# Reading mutations at an antibody interface with a PRC-barrel protein

The target was a PRC-barrel domain-containing protein from Eubacteriales: MRIGDMKHKEVINTIDGSRLGYVCDVEIDWTTGRVKTLIIPGPSKMMGLFGRELEYVVPWSNIKKVGEDIILVELATEEFLQEAKF

The starting binder was an antibody Fv: VH: QVQLQQSGPRLVRPSQTLSLTCAISGDSITSYITFWSWIRQSPSRGLEWLGRTFYVEEWDNDYAVSVKSRITVNPDTSRNQFTLQLNSVTPEDTALYYCARQSGPEEPGSAGYFDYWGQGTLVTVSS VL: QSALTQPASVSGSPGQSITISCTGTSSDVISLNNVNWYQQHPDKAPKVLLYEVSKRPSGVSSRFSGSKSGNTASLTISGLQAEDQADYHCSSPARKEGTVFGGGTKLTVL

Predicted complex (target, then binder):
Amino acid sequence: MRIGDMKHKEVINTIDGSRLGYVCDVEIDWTTGRVKTLIIPGPSKMMGLFGRELEYVVPWSNIKKVGEDIILVELATEEFLQEAKF
Amino acid sequence: QVQLQQSGPRLVRPSQTLSLTCAISGDSITSYITFWSWIRQSPSRGLEWLGRTFYVEEWDNDYAVSVKSRITVNPDTSRNQFTLQLNSVTPEDTALYYCARQSGPEEPGSAGYFDYWGQGTLVTVSS
Amino acid sequence: QSALTQPASVSGSPGQSITISCTGTSSDVISLNNVNWYQQHPDKAPKVLLYEVSKRPSGVSSRFSGSKSGNTASLTISGLQAEDQADYHCSSPARKEGTVFGGGTKLTVL
Repeated sequence: MRIGDMKHKEVINTIDGSRLGYVCDVEIDWTTGRVKTLIIPGPSKMMGLFGRELEYVVPWSNIKKVGEDIILVELATEEFLQEAKF
Repeated sequence: QVQLQQSGPRLVRPSQTLSLTCAISGDSITSYITFWSWIRQSPSRGLEWLGRTFYVEEWDNDYAVSVKSRITVNPDTSRNQFTLQLNSVTPEDTALYYCARQSGPEEPGSAGYFDYWGQGTLVTVSS
Repeated sequence: QSALTQPASVSGSPGQSITISCTGTSSDVISLNNVNWYQQHPDKAPKVLLYEVSKRPSGVSSRFSGSKSGNTASLTISGLQAEDQADYHCSSPARKEGTVFGGGTKLTVL
């Protein structure tokens, strides 16, 4: 699977039934070559006026399943929502 | 219009299996990002979520920790229905049982809620 | 004990506004931003009134409103009517899968 293929998969949080959106980036542990987290764009309300965008930072350990068109995750939405890093 | 119609026995003896069926009309049990749940209600415990089944590329289930060792929720796609099986029941399982659909708005980041409920089935566990 | 605490009962007179609280008590509550409210009349299944604290599904009267402050979500019913007499339940997603419900509040319209 290529990282570009993940951009076509919808991320669904099974804890609350929410649709988080699509993966836009990943973090990789360079020493092991393993994926550490998935990055999904968060809510963009008022972000254009006040600075940084929000994003969901989903640890690999919170992934329940990776399907053809979906990624199922289990996470508390506010716990993993943070300001985007540039 | 979505409707959930419940059926099943109302009296179950201790140590037996409680079985209920929820028939779905106006929607498909395989609807995208739709969760089909069982919830029960008793005076001592209030509303209590038990478990669910859902189809997202394949069937999957989630169960409440309190009943996980005893519960099975099974879909039946050909009849567009799902069942609750709760094994080894005790009088503490006496409750009003509901099936419910959990679906939410299509907006990203929005959480689902239980928008349609069955009529309820009062199940008594007694010798 | 439920991780969401509601008063057992509240009462009000027709035309008044009343508020029902729902307080998260521990690490079992994932987020009070995902609090839902359900109305339940006697011998009926619950019906959703609000989701995500304050959002109303289509067909729910604007007399029902929701808010959150700190660890407490609130349902406010304005212009109280006789048919508002019912049980009211809050809910939130839980860390260990599924949904936690509050203990319920019986509203009596005097």

Binder residues carry a VH or VL label, and numbering runs sequentially along each chain, not by an antibody scheme. All structures and binding effects described here came from computation, not measurement.

The site spanned several strands, their neighbouring loops and part of a helix. VH CDR-H1 lay against target E10, I12, G17, R19 and I70, while CDR-H2 met target K64, K65 and the loop from G67 to D69. CDR-H3 and the VL loops gathered around target I15 and D16, with CDR-L1 reaching target E78. Each variant was made from the best design so far, called the incumbent, and compared with it.

## 1. VH position 108 and VL position 93

For P to Q at VH position 108 and P to L at VL position 93, the predicted outcome was essentially unchanged affinity. VH Q108 hydrogen-bonded to the backbone of target R19, which the proline had only grazed, but VH G109 lost its own bond there. VL L93 kept the proline's contact with target I15 and gave up D16. Gains and losses may have cancelled, and the starting design remained the incumbent.

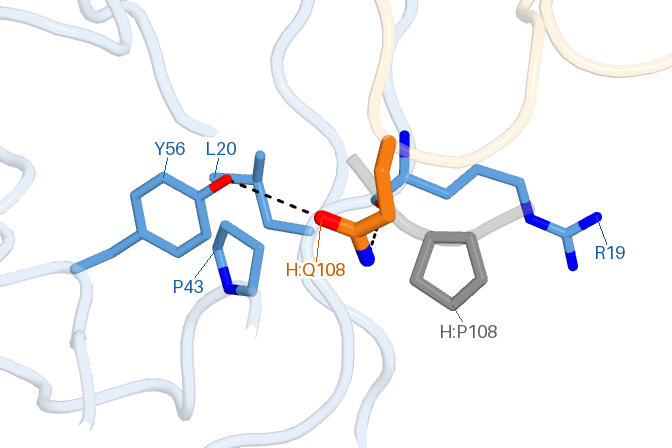
P to Q at VH position 108, with the old side chain gray, the new one orange, and target R19, L20, P43 and Y56 blue. These views use one predicted model apiece and draw its polar contacts as dashes; the text counts only contacts that most of the models share.

## 2. VH positions 35 and 57

With F to M at VH position 35 and E to D at VH position 57 in place, predicted binding fell sharply. VH F35 had rested on target G17, and VH E57 had hydrogen-bonded to the backbone of target E68, D69 and I70. The variant could not be placed reliably on the target. Aspartate may have been too short to reach that backbone, although losing the aromatic ring could also have mattered.

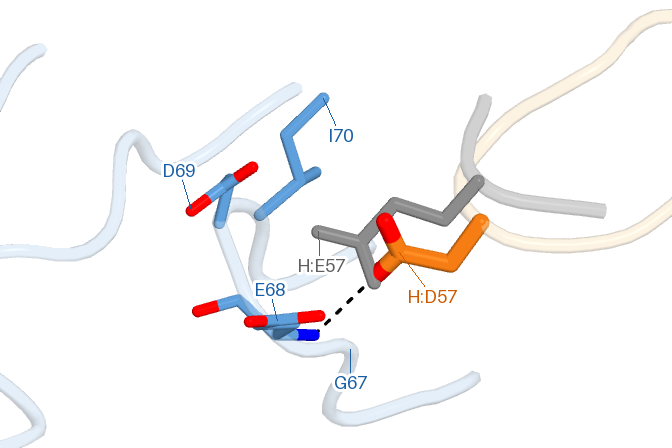
E to D at VH position 57, with target G67, E68, D69 and I70.

## 3. VL positions 34 and 95

Swapping N to Y at VL position 34 and R to K at VL position 95 left a design expected to bind much like the incumbent. VL Y34 traded a hydrogen bond to target D16 for packing on A76 and hydrogen bonds to T77. VL K95 lost the arginine's faint contact with target I15. Elsewhere, losses included the salt bridge from VH D60 to target K64, so the interface seemed rearranged without net benefit.

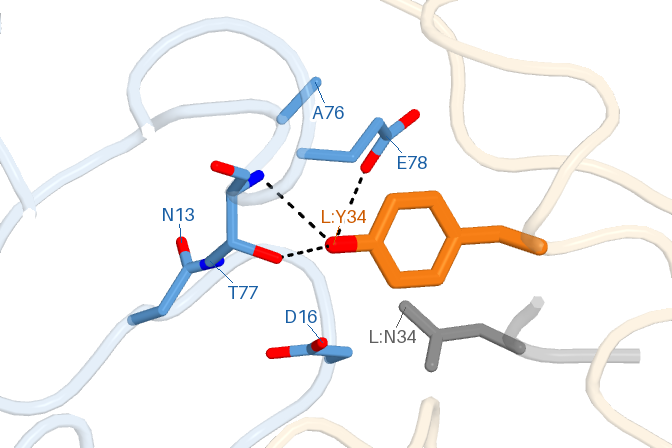
N to Y at VL position 34, with target D16, A76, T77 and E78.

## 4. VL position 98

The mutation G to K at VL position 98 roughly matched the incumbent in predicted affinity. Lysine packed against target I15, which glycine had scarcely reached, while VL N34 lost its hydrogen bond to target D16. Lysine's long carbon chain can lie along a hydrophobic neighbour, but the added contact did not earn it a place.

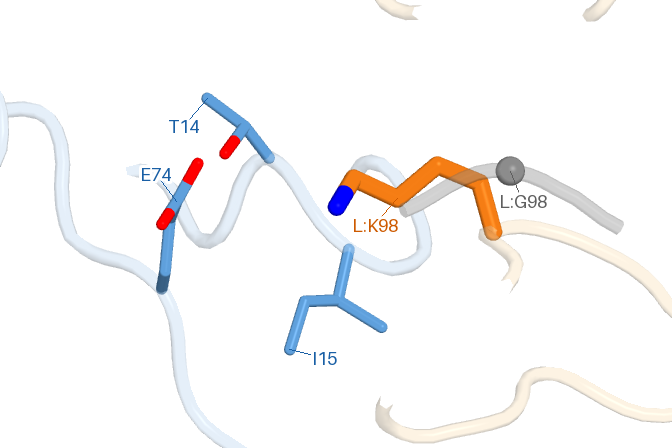
G to K at VL position 98, with target T14, I15 and E74.

## 5. VH position 32

Against the target, Y to N at VH position 32 made for a worse predicted binder. The tyrosine had hydrogen-bonded to target E10 and lain against E10, R19 and I70. No dependable structure emerged for the variant. Asparagine can form hydrogen bonds but lacks the ring's reach and broad surface, which probably explained the decline.

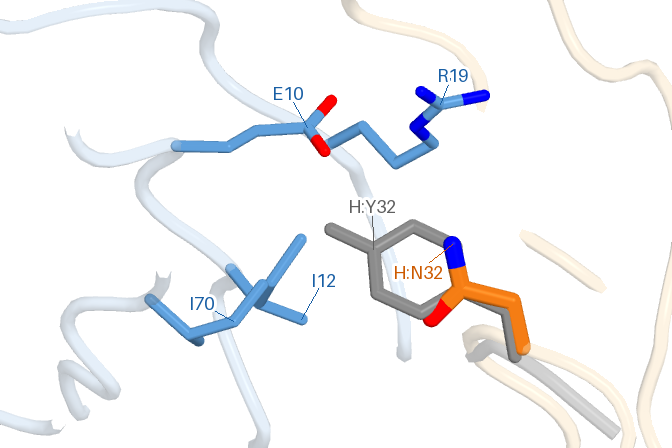
Y to N at VH position 32, with target E10, I12, R19 and I70.

## 6. VH position 35 and VL position 93

What F to L at VH position 35 and P to A at VL position 93 did was reduce modelled binding. VH F35 had covered target G17, and VL P93 had sat against target I15 and D16. The new contacts were too uncertain to read. Glycine exposes backbone on which a flat ring can lie, so leucine may have fitted less well, but the two mutations were not separated.

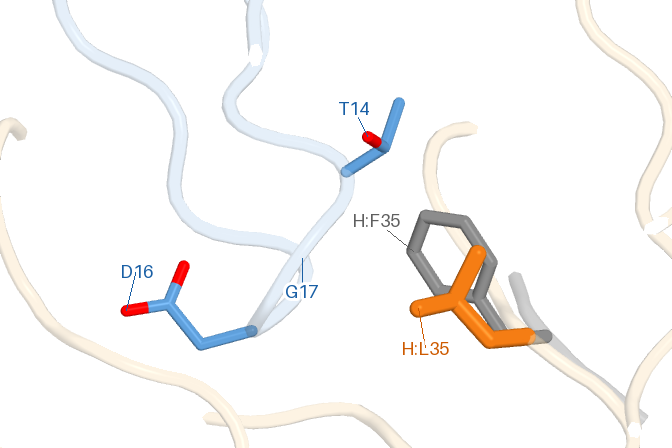
F to L at VH position 35, with target T14, D16 and G17.

## 7. VH position 56

For V to L at VH position 56, the prediction was a gain of affinity. Valine had touched target I70, whereas leucine reached I12 and L72, both hydrophobic strand residues. VH I33 also gained contact with target G17. The longer side chain plausibly covered the nonpolar patch better, and because it was the only mutation, it could take the credit. This variant became the incumbent.

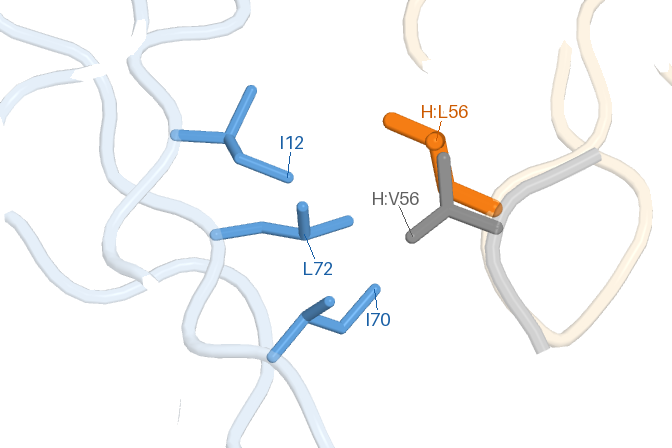
V to L at VH position 56, with target I12, I70 and L72.

## 8. VH position 106 and VL position 93

With E to R at VH position 106 and P to Y at VL position 93 in place, computed binding stayed about level. Despite the reversed charge, VH R106 merely skimmed target R19, as glutamate had. VL Y93 preserved the packing on target I15 and D16. A new hydrogen bond from VH Q102 to the backbone of target D16 brought no evident advantage, and neither mutation was kept.

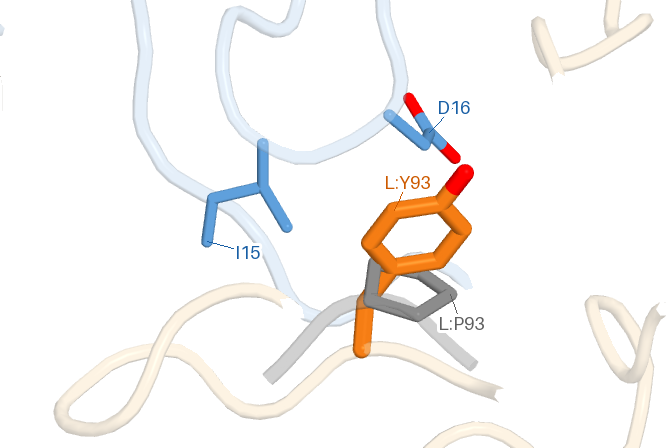
P to Y at VL position 93, with target I15 and D16.

## 9. VH positions 52 and 58

After swaps of R to Y at VH position 52 and E to D at VH position 58, the binder ended up far weaker in the prediction. VH R52 had hydrogen-bonded to the backbone of target T14, and VH E58 had formed a salt bridge with target K65. The variant's placement was unresolved. Both interactions depend on reach and angle, so either a rigid ring or a shortened acid could have been responsible.

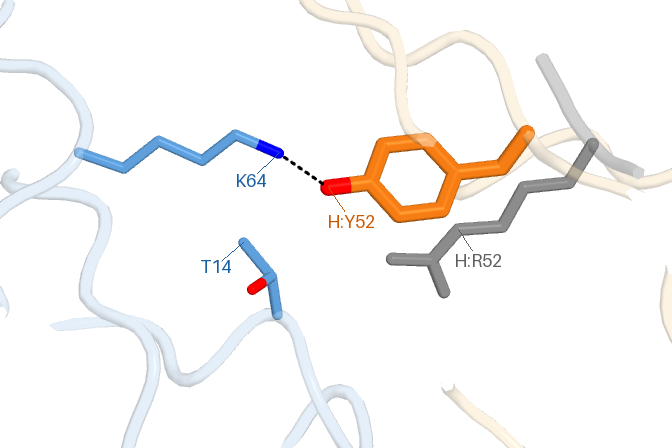
R to Y at VH position 52, with target T14 and K64.

## 10. VH positions 32 and 57

The pairing of Y to W at VH position 32 with E to N at VH position 57 was predicted to underperform the incumbent by a wide margin. No trustworthy complex was obtained. Tryptophan lacks the hydroxyl that tyrosine could offer target E10, and asparagine is shorter than the glutamate that had held the target backbone from E68 to I70. Shortening VH E57 had again accompanied a large loss, though again alongside another mutation.

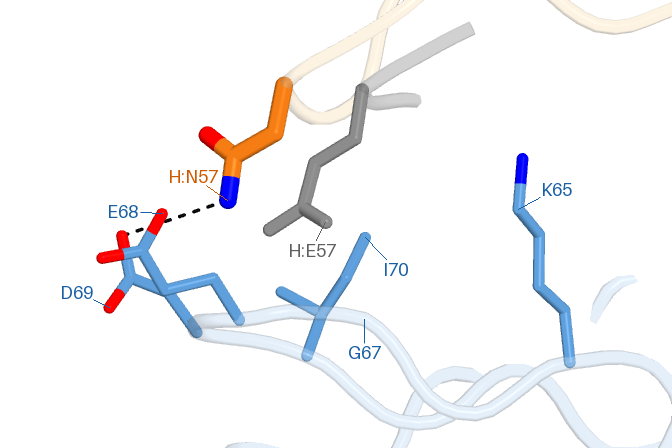
E to N at VH position 57, with target K65, G67, E68, D69 and I70.

## 11. VH position 33 and VL position 29

Together, I to V at VH position 33 and V to K at VL position 29 made for a better predicted binder. VH V33 kept target I12 and R19 but released G17, and neighbouring VH Y32 regained packing on target E10 and R19. VL K29 just brushed target T77, where valine had made no lasting contact. The smaller VH residue may have let the tyrosine settle, or the lysine may have suited the acidic target surface nearby. Both mutations joined VH L56 in the new incumbent.

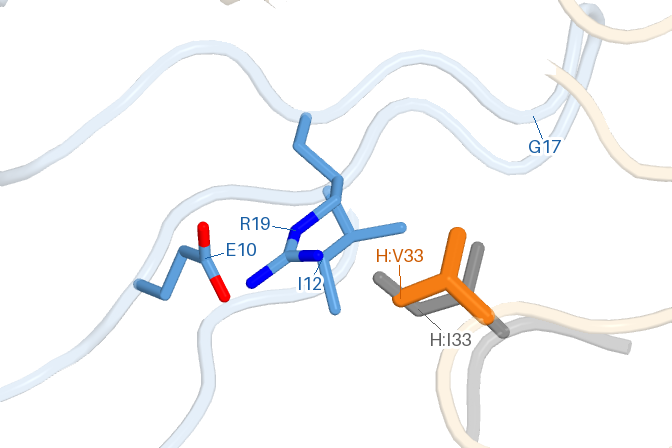
I to V at VH position 33, with target E10, I12, G17 and R19.

## 12. VH position 33

The effect of V to Q at VH position 33 was to cut predicted binding severely. Glutamine stayed against target R19 and added a hydrogen bond to the backbone of G17, but lost I12. Both isoleucine and valine had packed on that target residue, suggesting that the hydrophobic contact was worth more than the new polar one.

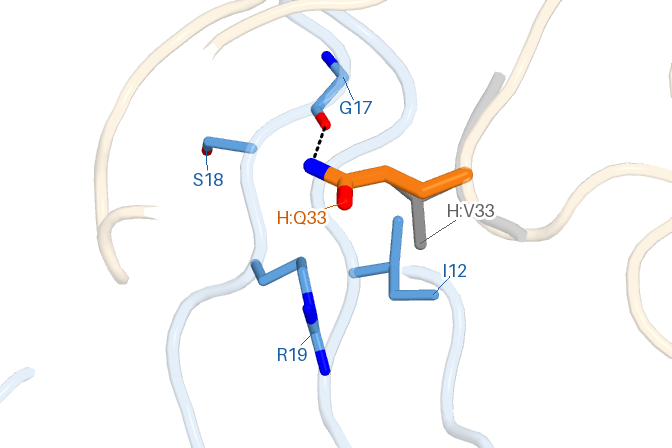
V to Q at VH position 33, with target I12, G17, S18 and R19.

## 13. VL position 30

For I to Q at VL position 30, the expected result was little change in affinity. VL I30 had touched target I15 and A76 in the starting design, but it had no persistent contact in the incumbent. Glutamine made none either, so there was apparently little to lose or gain.

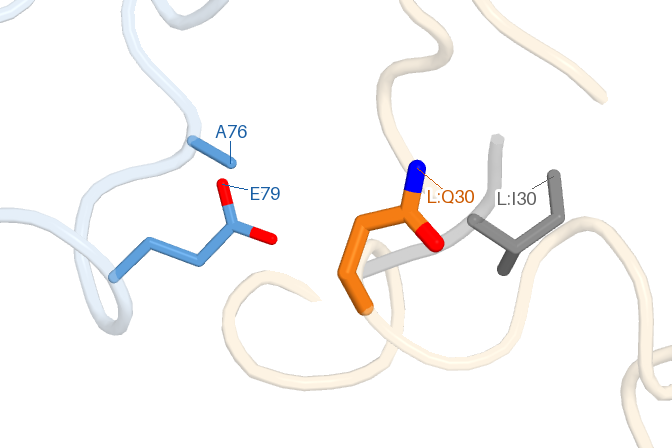
I to Q at VL position 30, with the old binder overlaid on the new pose beside target A76 and E79.

## 14. VH position 106

With E to Y at VH position 106 in place, modelled binding dropped steeply. Glutamate had hardly met target R19, whereas tyrosine packed on R19 and I70 and hydrogen-bonded to E10. VH D60 lost its salt bridge to target K64, but variant 3 had tolerated that loss. The contacts did not explain this result, a reminder that a busier interface need not be a better one.

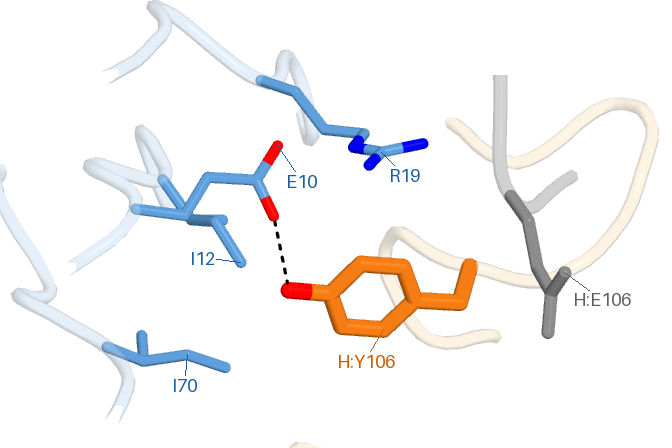
E to Y at VH position 106, with the old binder overlaid on the new pose beside target E10, I12, R19 and I70.

## 15. VL position 30

Swapping I to N at VL position 30 gave a design predicted to bind about as well as the incumbent. Asparagine formed a hydrogen bond to target E79, where isoleucine had been unengaged. A bond at the rim competes with water, which may be why it added so little. The isoleucine stayed.

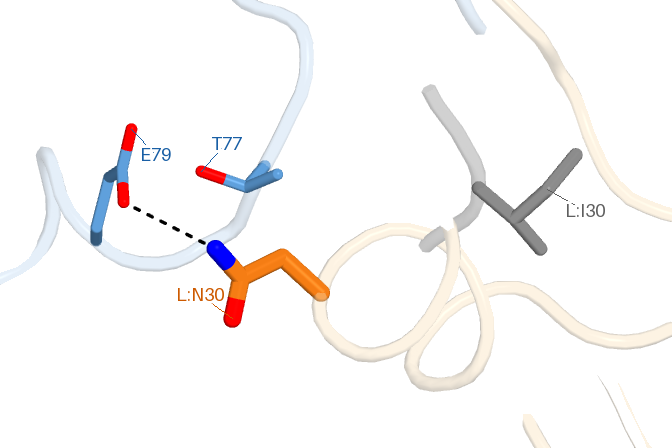
I to N at VL position 30, with the old binder overlaid on the new pose beside target T77 and E79.

## 16. VH positions 32 and 110

The combination of Y to S at VH position 32 and S to K at VH position 110 trailed the incumbent badly in computed affinity. VH Y32 had spanned target E10, I12, R19 and I70, while VH S110 had lightly touched target G17, S18 and R19. How the variant sat remained uncertain. Serine probably could not replace the ring, consistent with variant 5, and the lysine may also have been repelled by target R19.

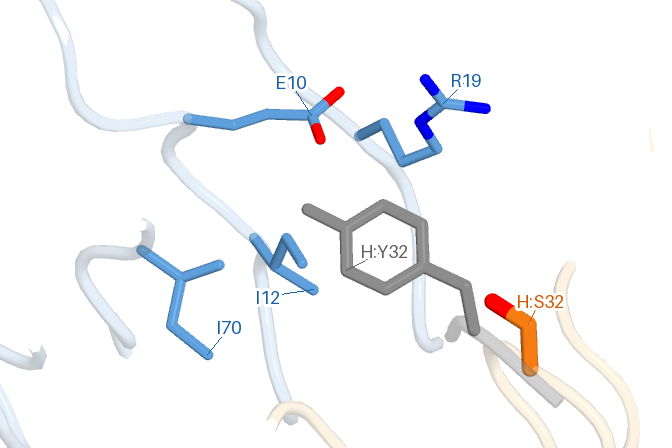
Y to S at VH position 32, with target E10, I12, R19 and I70.

## 17. VH positions 54 and 112

Against this target, F to L at VH position 54 and G to P at VH position 112 made for a much poorer predicted binder. VH L54 lost a marginal contact with target K64. VH P112 packed on target D16 and G17 but lacked glycine's backbone hydrogen bond to D16. Among other shifts, VH D62 lost its salt bridge to target K64. Proline has no amide hydrogen and restricts loop shape, making it a plausible cause, though it was never tested alone.

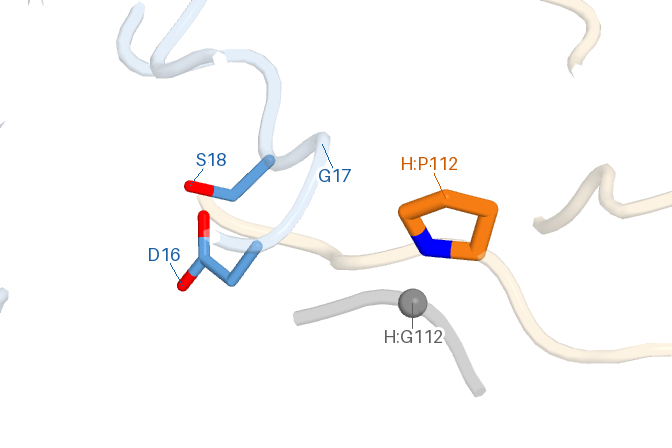
G to P at VH position 112, with target D16, G17 and S18.

## 18. VH position 102 and VL position 95

What Q to F at VH position 102 and R to F at VL position 95 did was boost predicted binding. VH F102 packed against target D16, which glutamine had only grazed. VL F95 replaced arginine's glancing contacts at target I15, N62 and A76 with packing on I15, E74 and L75. The rings probably filled space that the flexible polar side chains had occupied loosely, although their separate contributions were unknown. Both were carried forward.

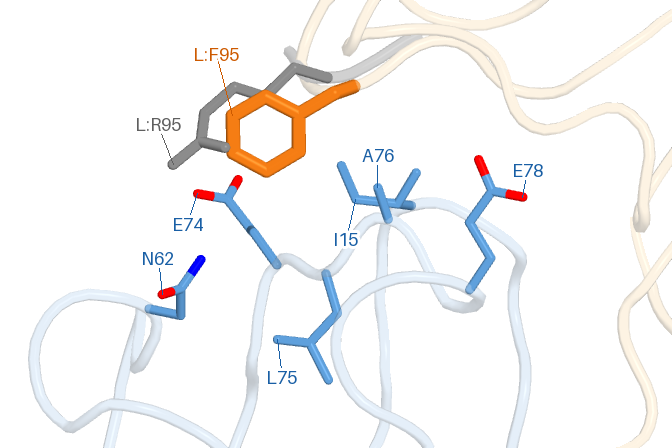
R to F at VL position 95, with target I15, N62, E74, L75 and A76.

## The resulting design and the target's preferences

Variant 18 was the best design overall: VH: QVQLQQSGPRLVRPSQTLSLTCAISGDSITSYVTFWSWIRQSPSRGLEWLGRTFYLEEWDNDYAVSVKSRITVNPDTSRNQFTLQLNSVTPEDTALYYCARFSGPEEPGSAGYFDYWGQGTLVTVSS VL: QSALTQPASVSGSPGQSITISCTGTSSDKISLNNVNWYQQHPDKAPKVLLYEVSKRPSGVSSRFSGSKSGNTASLTISGLQAEDQADYHCSSPAFKEGTVFGGGTKLTVL

It carried VH V33, L56 and F102 together with VL K29 and F95. Its interface was modelled with confidence, and it was predicted to bind far better than the starting design.

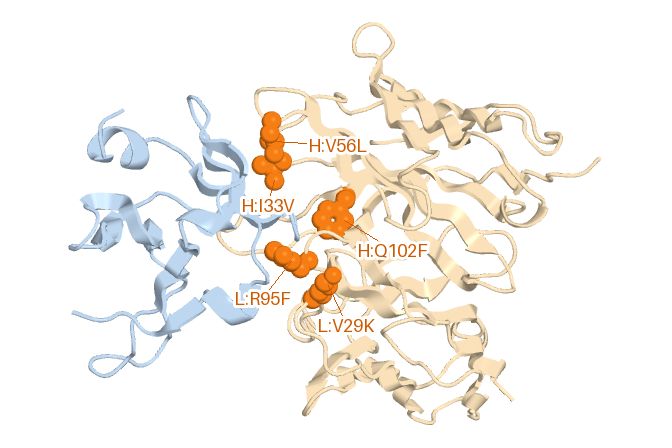
The whole final complex, with the target pale blue, the binder pale orange and the side chains that differ from the start as orange spheres.

The predictions favored hydrophobic coverage of the target strands around I12, I70 and L72, supplied by tyrosine at VH position 32, a small branched nonpolar residue at VH position 33 and leucine at VH position 56. Around the target loop at I15 and D16, they favored the pair of phenylalanines at VH position 102 and VL position 95, with VH F35 retained over target G17.

The preferred polar contacts used long side chains: VH R52 to the backbone of target T14, VH E57 to the target backbone from E68 to I70, and VH E58 to target K65. In the final model, VH D60 and D62 also paired with target K64, and VL K96 with target E74, while VH G109 and G112 bonded to the target backbone. VL positions 30, 34 and 98 tolerated the changes tried.

The clearest things to avoid, on these predictions, were a small polar residue at VH position 32, glutamine at VH position 33 and tyrosine at VH position 106. Evidence from paired mutations also argued against shortening VH E57 or E58, replacing VH F35 or R52, and putting proline at VH position 112.